# Reshaping a minibinder for a Flavobacteriaceae epimerase

The starting design is an 85-residue minibinder that lays its strands, its second helix and the following loop against an epimerase from Flavobacteriaceae.

Target sequence: MKISILGCGWLGLPLAKELQKQGHRIKGSTTSAEKLGILSSEGIQPYQISVSSEGISGEIQEFLAETNVLIIDIPPGLRRDPEQDFAGGIEKIVKEVEKSGLKKLLFVSSTTVYEDTAEIPTYTEEDAPNGTSEAAKQLISVEKMLLQNVFFDACILRFGGLIGADRHPVKYLSGRKNISNPLAPVNLIHQQDCINIISAILKKDAFNGIYNGVFPEHPTKKEYYSKAAIERNLPVPEFDFDAPSQGKIIDASKVERELGVKFQNKI

Starting binder: DDDDEDYELDAFVDDDMDVLFIIENDDGEEQSGEGEDDSDLSLRDYLRDRLGDVFGDNLEDVIRRVEDALDDGDRFFTIRFRRRR

This is the structural model for those sequences.
């Protein structure tokens, strides 16, 4: 299959490499000129593409040409630019997809679309997204735009916090004090399980609907990061218990039930 | 005495879109660059205000490289730079 991956970053690059091993041909994008060589050295056909509400920089028509599936794996960009109109940028991409005749689109979204609260609710894909942060609002808007499009079939894939084997977030939390939400459950997913879910969507042609992707165990933030620090001989992070913890539990049983995915990579 | 030093900035992008930094030089001396700023500063302004002295002449290059990593969706990234003492 010919697959275009918009955003060959921390998840997108290893995803591209795995899909090549499965026999797919991959076009991959980055915004960085110096990363083009990395993409080509891995056998990925490289494109420098930047997306904004003002337009698209780069060879978007060639990127989409003769492509069976587009995977969009770019972040909203609000930390870099709080005024970023991410949905407007994705709309520019959608117009190009409509012109290209591409019929299948996967959007990598986030469980940020679900609001943390003191009640620590459990969310499924049947729950309306209710997040109130600007990132959540932008993602919700994009999800709606893609699902309502009549020119292509879309899959929305909402991942929890991404983690990988080679680095662990506890290194960056170690020694910090007054960390919030100690009793909130974690909602994490290993990079390899993300790749396995995306591979299953492609294999089963599941371009119709929404899937959560979160490892089914949810220790509290305190339990999880304290254990992770101890295992790595790092100073244990210290938490603020004075405020009630805000959190949520993400139910991701749908990918197991419908796609046959098993979460095999511990967090 | 202006001897060049090699620095390594390690970064992690938290689920709440915070960027956490650890900066070390060759001798293992850690220069603190951790934490997020309050909501009113852009990332570019945060890096200038809190870490500009650490980056020195590399400030704009480091900012560009951080922004490139964020644009690509990098969850973890490393930026190496050299600075005169």
């Amino acid at each position: 299959m010919k697959i275009s991956i918009l955003g060959c970053g921390w998840l997108g690059l290893p995803l591209a490499k795995e899909l090549q091993k499965q026999g797919h041909r991959i076009k991959g994008s980055t915004t960085s000129a110096e990363k083009l060589g990395i993409l080509s050295s891995e056998g990925i056909q490289p494109y420098q593409i930047s997306v904004s509400s003002e337009g698209i920089s780069g060879e978007i028509q060639e990127f989409l040409a003769e492509t069976n599936v587009l995977i969009i794996d770019i972040p909203p960009g609000l930390r870099r630019d709080p005024e970023q109109d991410f949905a407007g940028g994705i709309e520019k991409i959608v117009k190009e997809v409509e012109k290209s005749g591409l019929k299948k689109l996967l959007f990598v979204s986030s469980t940020t679309v679900y609001e943390d609260t003191a009640e620590i609710p459990t969310y499924t894909e049947e729950d309306a997204p209710n997040g109130t942060s600007e990132a959540a609002k932008q993602l919700i808007s994009v999800e709606k735009m893609l699902l309502q499009n009549v020119f292509f079939d879309a899959c929305i894939l909402r991942f929890g916090g991404l983690i990988g084997a080679d680095r662990h977030p506890v290194k960056y939390l170690s020694g910090r004090k007054n960390i919030s939400n100690p009793l909130a459950p974690v909602n994490l997913i290993h990079q390899q399980d993300c790749i396995n879910i995306i591979s299953a969507i492609l294999k089963k042609d599941a371009f119709n609907g929404i899937y959560n992707g979160v490892f089914p165990e949810h220790p509290t933030k305190k339990e999880y990061y304290s254990k992770a620090a101890i295992e790595r001989n790092l100073p244990v992070p210290e938490f603020d218990f004075d405020a009630p913890s805000q959190g949520k539990i993400i139910d991701a049983s749908k990918v197991e039930r419908e796609l046959g995915v098993k979460f095999q990579n511990k967090i | 005495d202006d001897d060049d030093e090699d620095y390594e900035l390690d970064a992690f992008v938290d689920d709440d879109m915070d960027v956490l930094f650890i900066i070390e030089n060759d001798d293992g001396e850690e220069q603190s660059g951790e934490g997020e700023d309050d909501s009113d500063l852009s990332l570019r302004d945060y890096l200038r205000d809190r870490l500009g002295d650490v980056f020195g002449d590399n400030l704009e290059d480091v900012i560009r490289r951080v922004e490139d990593a964020l644009d690509d969706g990098d969850r973890f990234f490393t930026i190496r730079f050299r600075r005169r003492r």

The binder's strand residues F12, L20, I22 and F76 gather around target Y172. Binder R75 and F76 lie against target W10, while acidic side chains pair with target K35, R79, R80, R167 and K171.

Every structure here is modelled, and every verdict on binding is a prediction from that model, not a measurement. Each design modifies the baseline, meaning the best design so far.

## 1. D15E and D74P

How do the loop replacements D15E and D74P fare?

The design ranks lower, so the start remains the baseline. Binder D15 only grazes the target, but D74 pairs with target K35 and hydrogen-bonds to the backbone of target W10. Proline can do neither, a plausible cost, though the variant cannot be placed reliably.

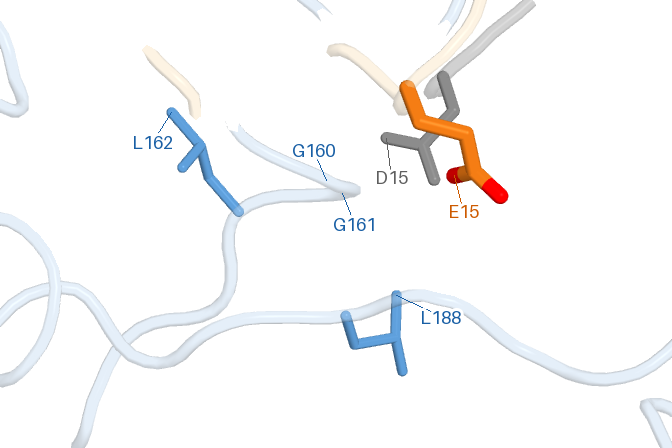
D15E beside target G160, G161 and L162, with the old side chain gray, the new one orange and target residues blue. Throughout, dashed lines are the polar contacts of just the one model drawn; the text counts only contacts that most of the models share.

## 2. D15E and G35W

What happens when D15E comes with G35W, in strand 3?

This design ranks higher and becomes the baseline. The longer E15 lies along target G160 and G161, and its backbone hydrogen-bonds to target S110. W35 reaches target R80, where glycine had no lasting contact. The pose shifts, bringing binder D16 to target T112 and parting binder E67 from target R80. Either replacement may be responsible.

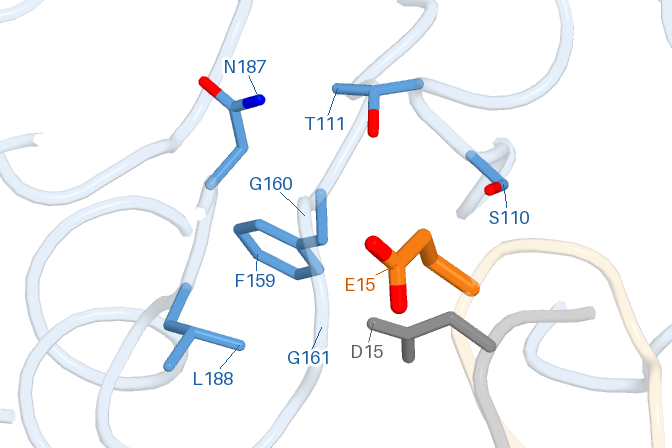
D15E near target S110, G160 and G161.

## 3. D37S and R75Y

What follows from the loop replacements D37S and R75Y?

The design is predicted to bind better, and both carry forward. S37 gives up aspartate's hydrogen bond to the backbone of target A135. Y75 keeps arginine's contact with target L162, trades target P75 for W10, and hydrogen-bonds to target D73. A ring tipped with a hydroxyl seems suited to this largely nonpolar patch, although its contribution is not isolated.

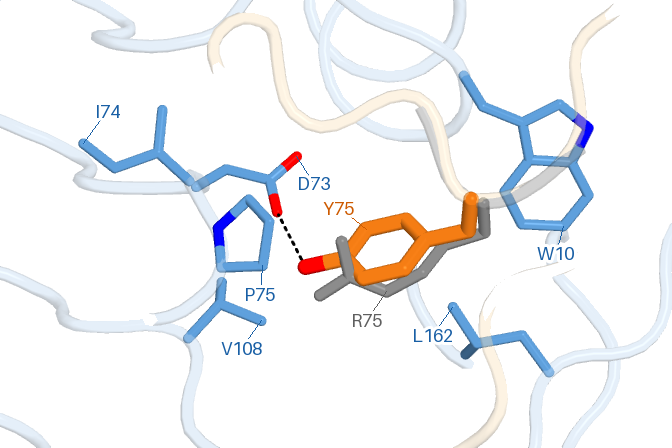
R75Y among target W10, D73 and L162.

## 4. D16N and Y75S

How does the baseline respond to D16N and Y75S, both in loops?

The ranking holds about level, and neither is kept. N16 retains the hydrogen bond to target T112 while removing a negative charge near target D116. S75 still touches target W10 but loses target L162 and D73. Relief of repulsion may offset those losses, or both changes may matter little.

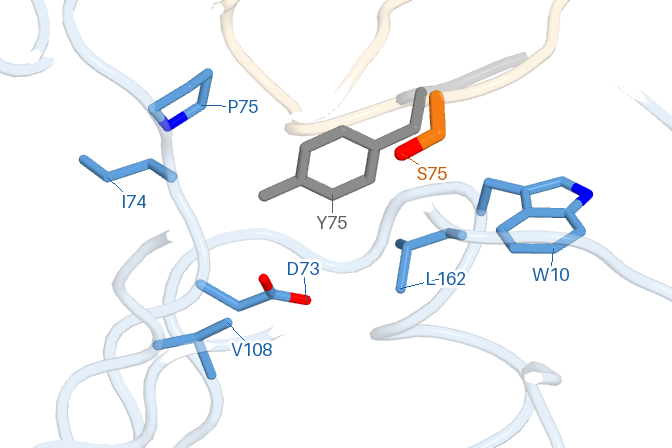
Y75S with target W10, D73 and L162.

## 5. E67Q and L70M

What do E67Q and L70M do in helix 2?

They leave the ranking about the same, and the baseline stands. Neutral Q67 leaves target R80, and binder D71 loses its salt bridge to that arginine. M70 brushes target P75 and P76, whereas leucine rested on target L78. The contacts do not explain why these losses cost so little.

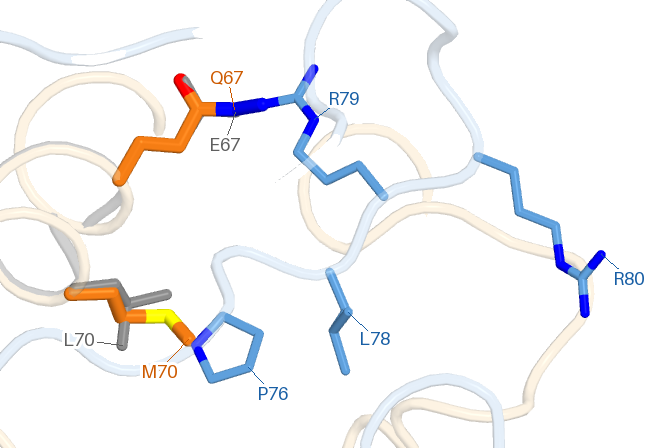
L70M and E67Q near target P76, L78 and R80.

## 6. D74S and Y75R

Where do the neighboring loop replacements D74S and Y75R leave the design?

It ranks lower and is set aside. S74 loses the salt bridge to target K35 and the hydrogen bond to target W10. R75 bonds to the backbone of target L162 instead of to target D73. The binder also moves, breaking hydrogen bonds to target S110 and T112. The missing charge pair is one likely cost.

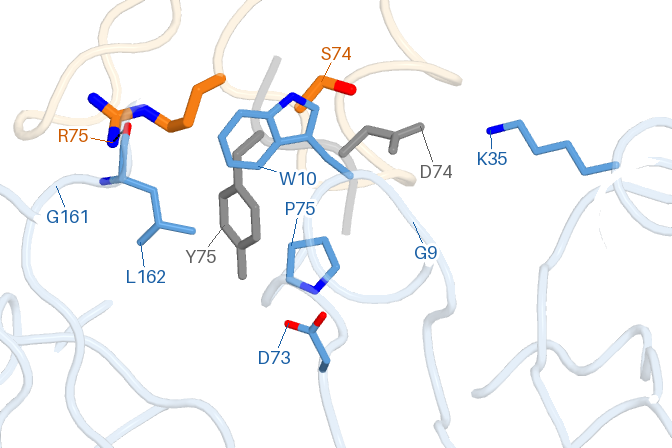
Y75R and D74S beside target W10, K35, D73 and L162.

## 7. E15D and Y75F

What comes of E15D and Y75F in the loops?

Predicted binding is worse, so both are dropped. The shorter D15 keeps glutamate's contacts. F75, lacking a hydroxyl, loses the bond to target D73 and exchanges target W10 for P75. That could contribute, but design 4 loses the same bond without falling, so the length of binder residue 15 may matter too.

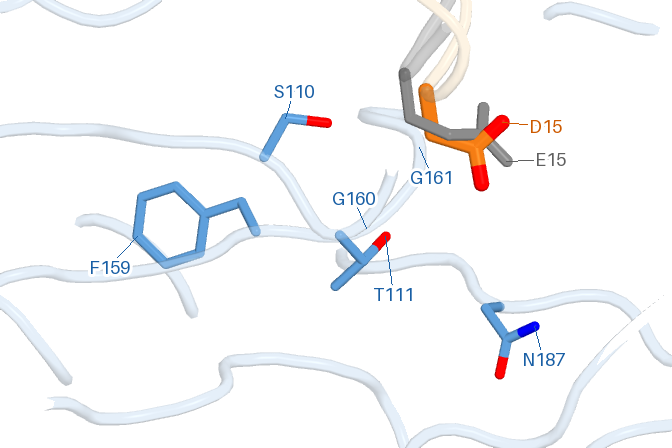
E15D near target S110, G160 and G161.

## 8. E34Y and S37K

How does E34Y, in strand 3, fare with the loop replacement S37K?

The pair ranks far lower and is discarded. Y34 touches target R176 but cannot form glutamate's salt bridge. K37 reaches target L78 and A135, where serine only skimmed the latter. Losing a charge pair and placing a charge beside nonpolar residues could both hurt.

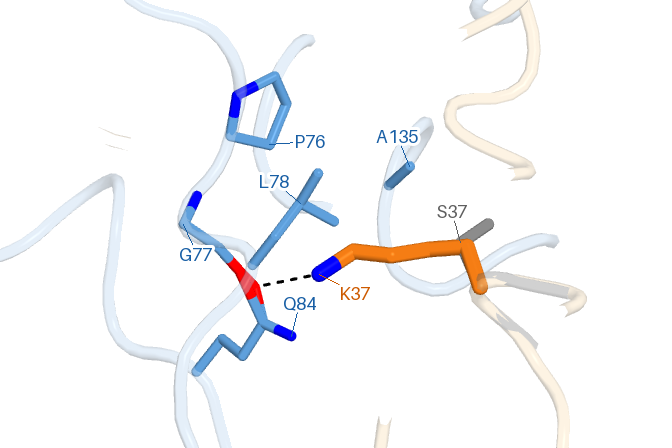
S37K beside target L78 and A135.

## 9. M17G and L70I

What is the effect of M17G in strand 2 with L70I in helix 2?

The design roughly ties with the baseline, which stays. Methionine lay against target P76 and A135, while G17 scarcely reaches the former. I70 preserves leucine's nonpolar contact with target L78. The methionine side chain appears dispensable, at least alongside I70.

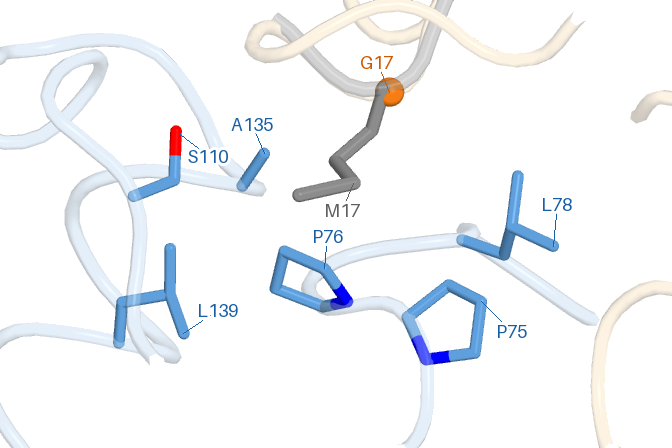
M17G near target P76 and A135.

## 10. D10Y and Y75L

How do D10Y, in strand 1, and the loop replacement Y75L compare with the baseline?

They rank lower and are not retained. Y10 stays against target Y172 but forfeits the salt bridge to target K171. L75 touches target W10 and L162 without bonding to target D73. Binder T78 also loses its hydrogen bond to target R167. Together, these polar losses may explain the drop.

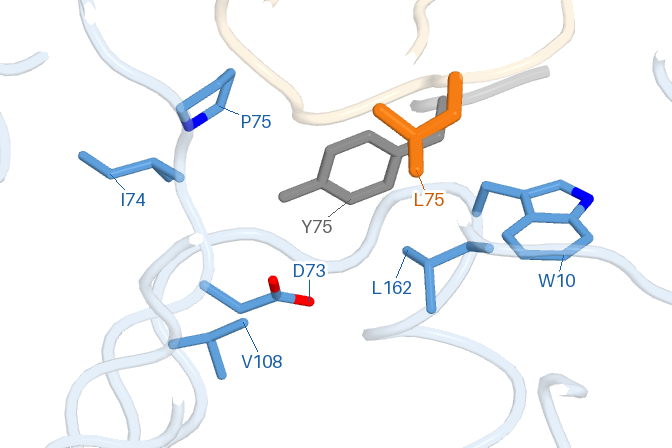
Y75L among target W10, D73 and L162.

## 11. D71P and Y75T

What about D71P in helix 2 with Y75T in the following loop?

This design ranks far lower, leaving the baseline in place. No dependable bound arrangement emerges. In the baseline, D71 touches target T31 and pairs with target R80. Proline removes that charge and may distort the helix, while threonine lacks tyrosine's reach toward target D73.

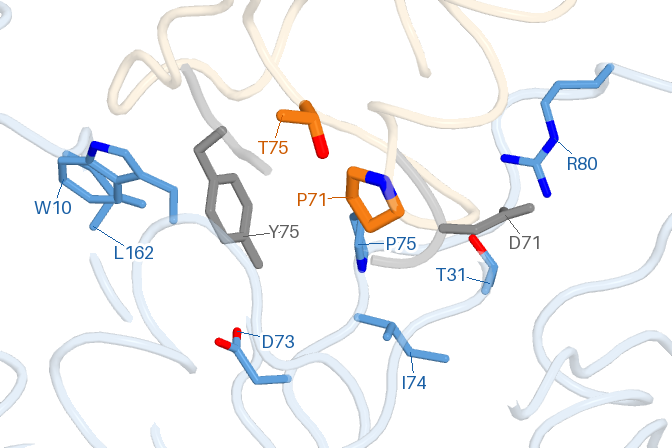
Y75T and D71P laid onto the baseline's pose, near target T31, D73 and R80.

## 12. D10V and E67Q

What results from D10V in strand 1 with E67Q in helix 2?

The design is predicted to bind worse and is dropped. V10 keeps target Y172 but loses the salt bridge to target K171. Binder residues 67 and 71 again lose their links to target R80. Since design 5 tolerates E67Q, suspicion falls on losing the D10 charge, as also happens in design 10.

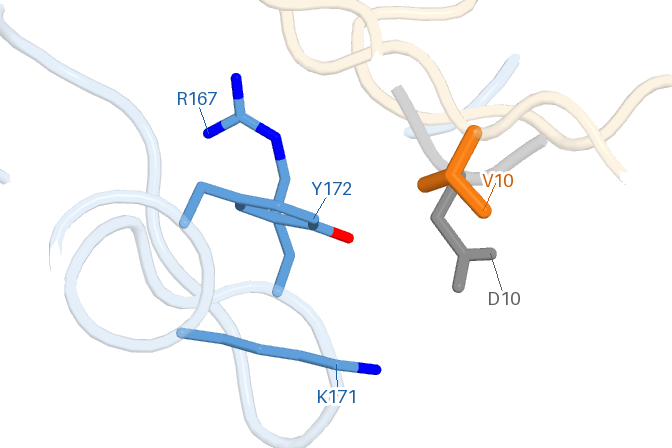
D10V beside target R167, K171 and Y172.

## 13. A11N and F12Y

How does strand 1 take A11N and F12Y?

The design ranks far lower, and the baseline is unchanged. In the baseline, A11 lightly touches target R167 and Y172, and F12 rests against target P169 and Y172. Both replacements add size and polarity, but the variant's placement is too uncertain for contacts to explain the fall.

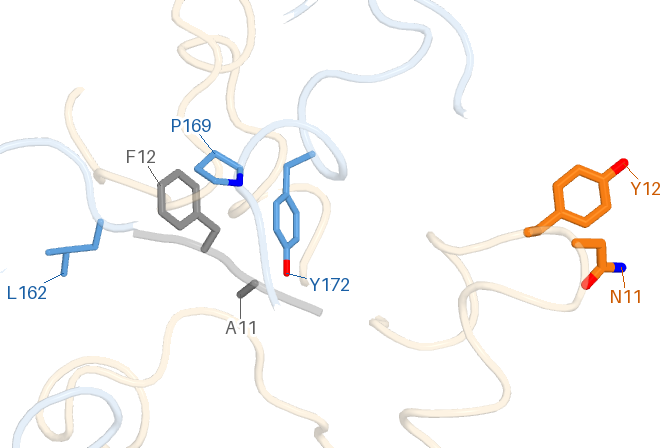
F12Y and A11N laid onto the baseline's pose, near target L162, P169 and Y172.

## 14. I22M and D74T

Where does I22M, in strand 2, rank with the loop replacement D74T?

It ranks far lower, and neither is adopted. M22 keeps isoleucine's contact with target Y172 but not target K171. T74 loses aspartate's bonds to target W10 and K35, and binder D72 loses a hydrogen bond to target T31. Designs 1 and 6 also fall without D74, suggesting that its carboxylate matters, though it never changes alone.

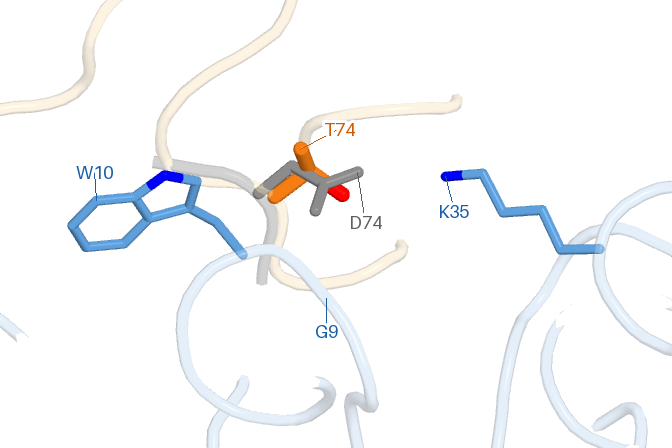
D74T beside target G9, W10 and K35.

## 15. F12Y and L70I

What happens when F12Y in strand 1 joins L70I in helix 2?

The design ranks higher, and both are kept. Y12 preserves the ring's contacts with target P169 and Y172 and adds a hydrogen bond to the backbone of target L162. I70 meets target L78 as leucine did. The new hydroxyl is the likelier source of the gain, which would implicate A11N, or its pairing with F12Y, in design 13.

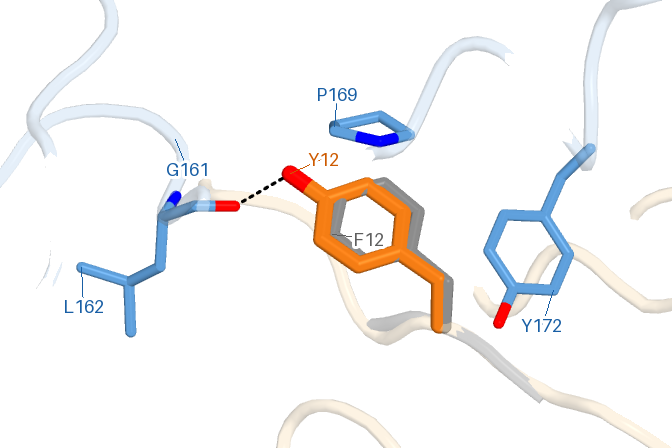
F12Y among target L162, P169 and Y172.

## What this target wants

Design 15 is the best overall and ranks far higher than the start. It carries F12Y, D15E, G35W, D37S, L70I and R75Y.

Final binder: DDDDEDYELDAYVDEDMDVLFIIENDDGEEQSGEWESDSDLSLRDYLRDRLGDVFGDNLEDVIRRVEDAIDDGDYFFTIRFRRRR

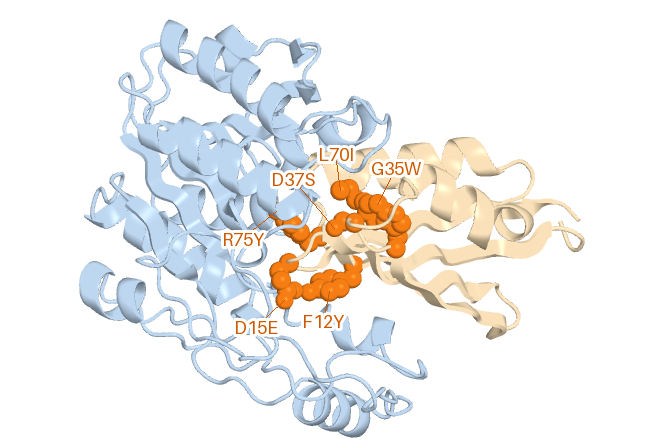
The final complex, with the target pale blue, the binder pale orange and side chains that differ from the start as orange spheres.

The predictions favor nonpolar side chains around target Y172, supplied by binder Y12, L20, I22 and F76. Tyrosine suits binder positions 12 and 75, combining ring contacts with hydrogen bonds to target L162 and D73 respectively, although serine at 75 is tolerated alongside D16N. Binder E15 fits along target G160 and G161, while binder W35 and I70 cover target L78.

The predictions also favor acids facing the target's positive charges: binder D10 at target K171, binder E34 at target R176, binder D71 at target R80, and binder D72 and D74 at target K35. Binder positions 17, 67 and 70 look more forgiving. Because the replacements come in pairs, the cautions are inferences: avoid removing the acids at binder positions 10, 34 and 74, and avoid proline at 71 or 74, asparagine at 11 and lysine at 37.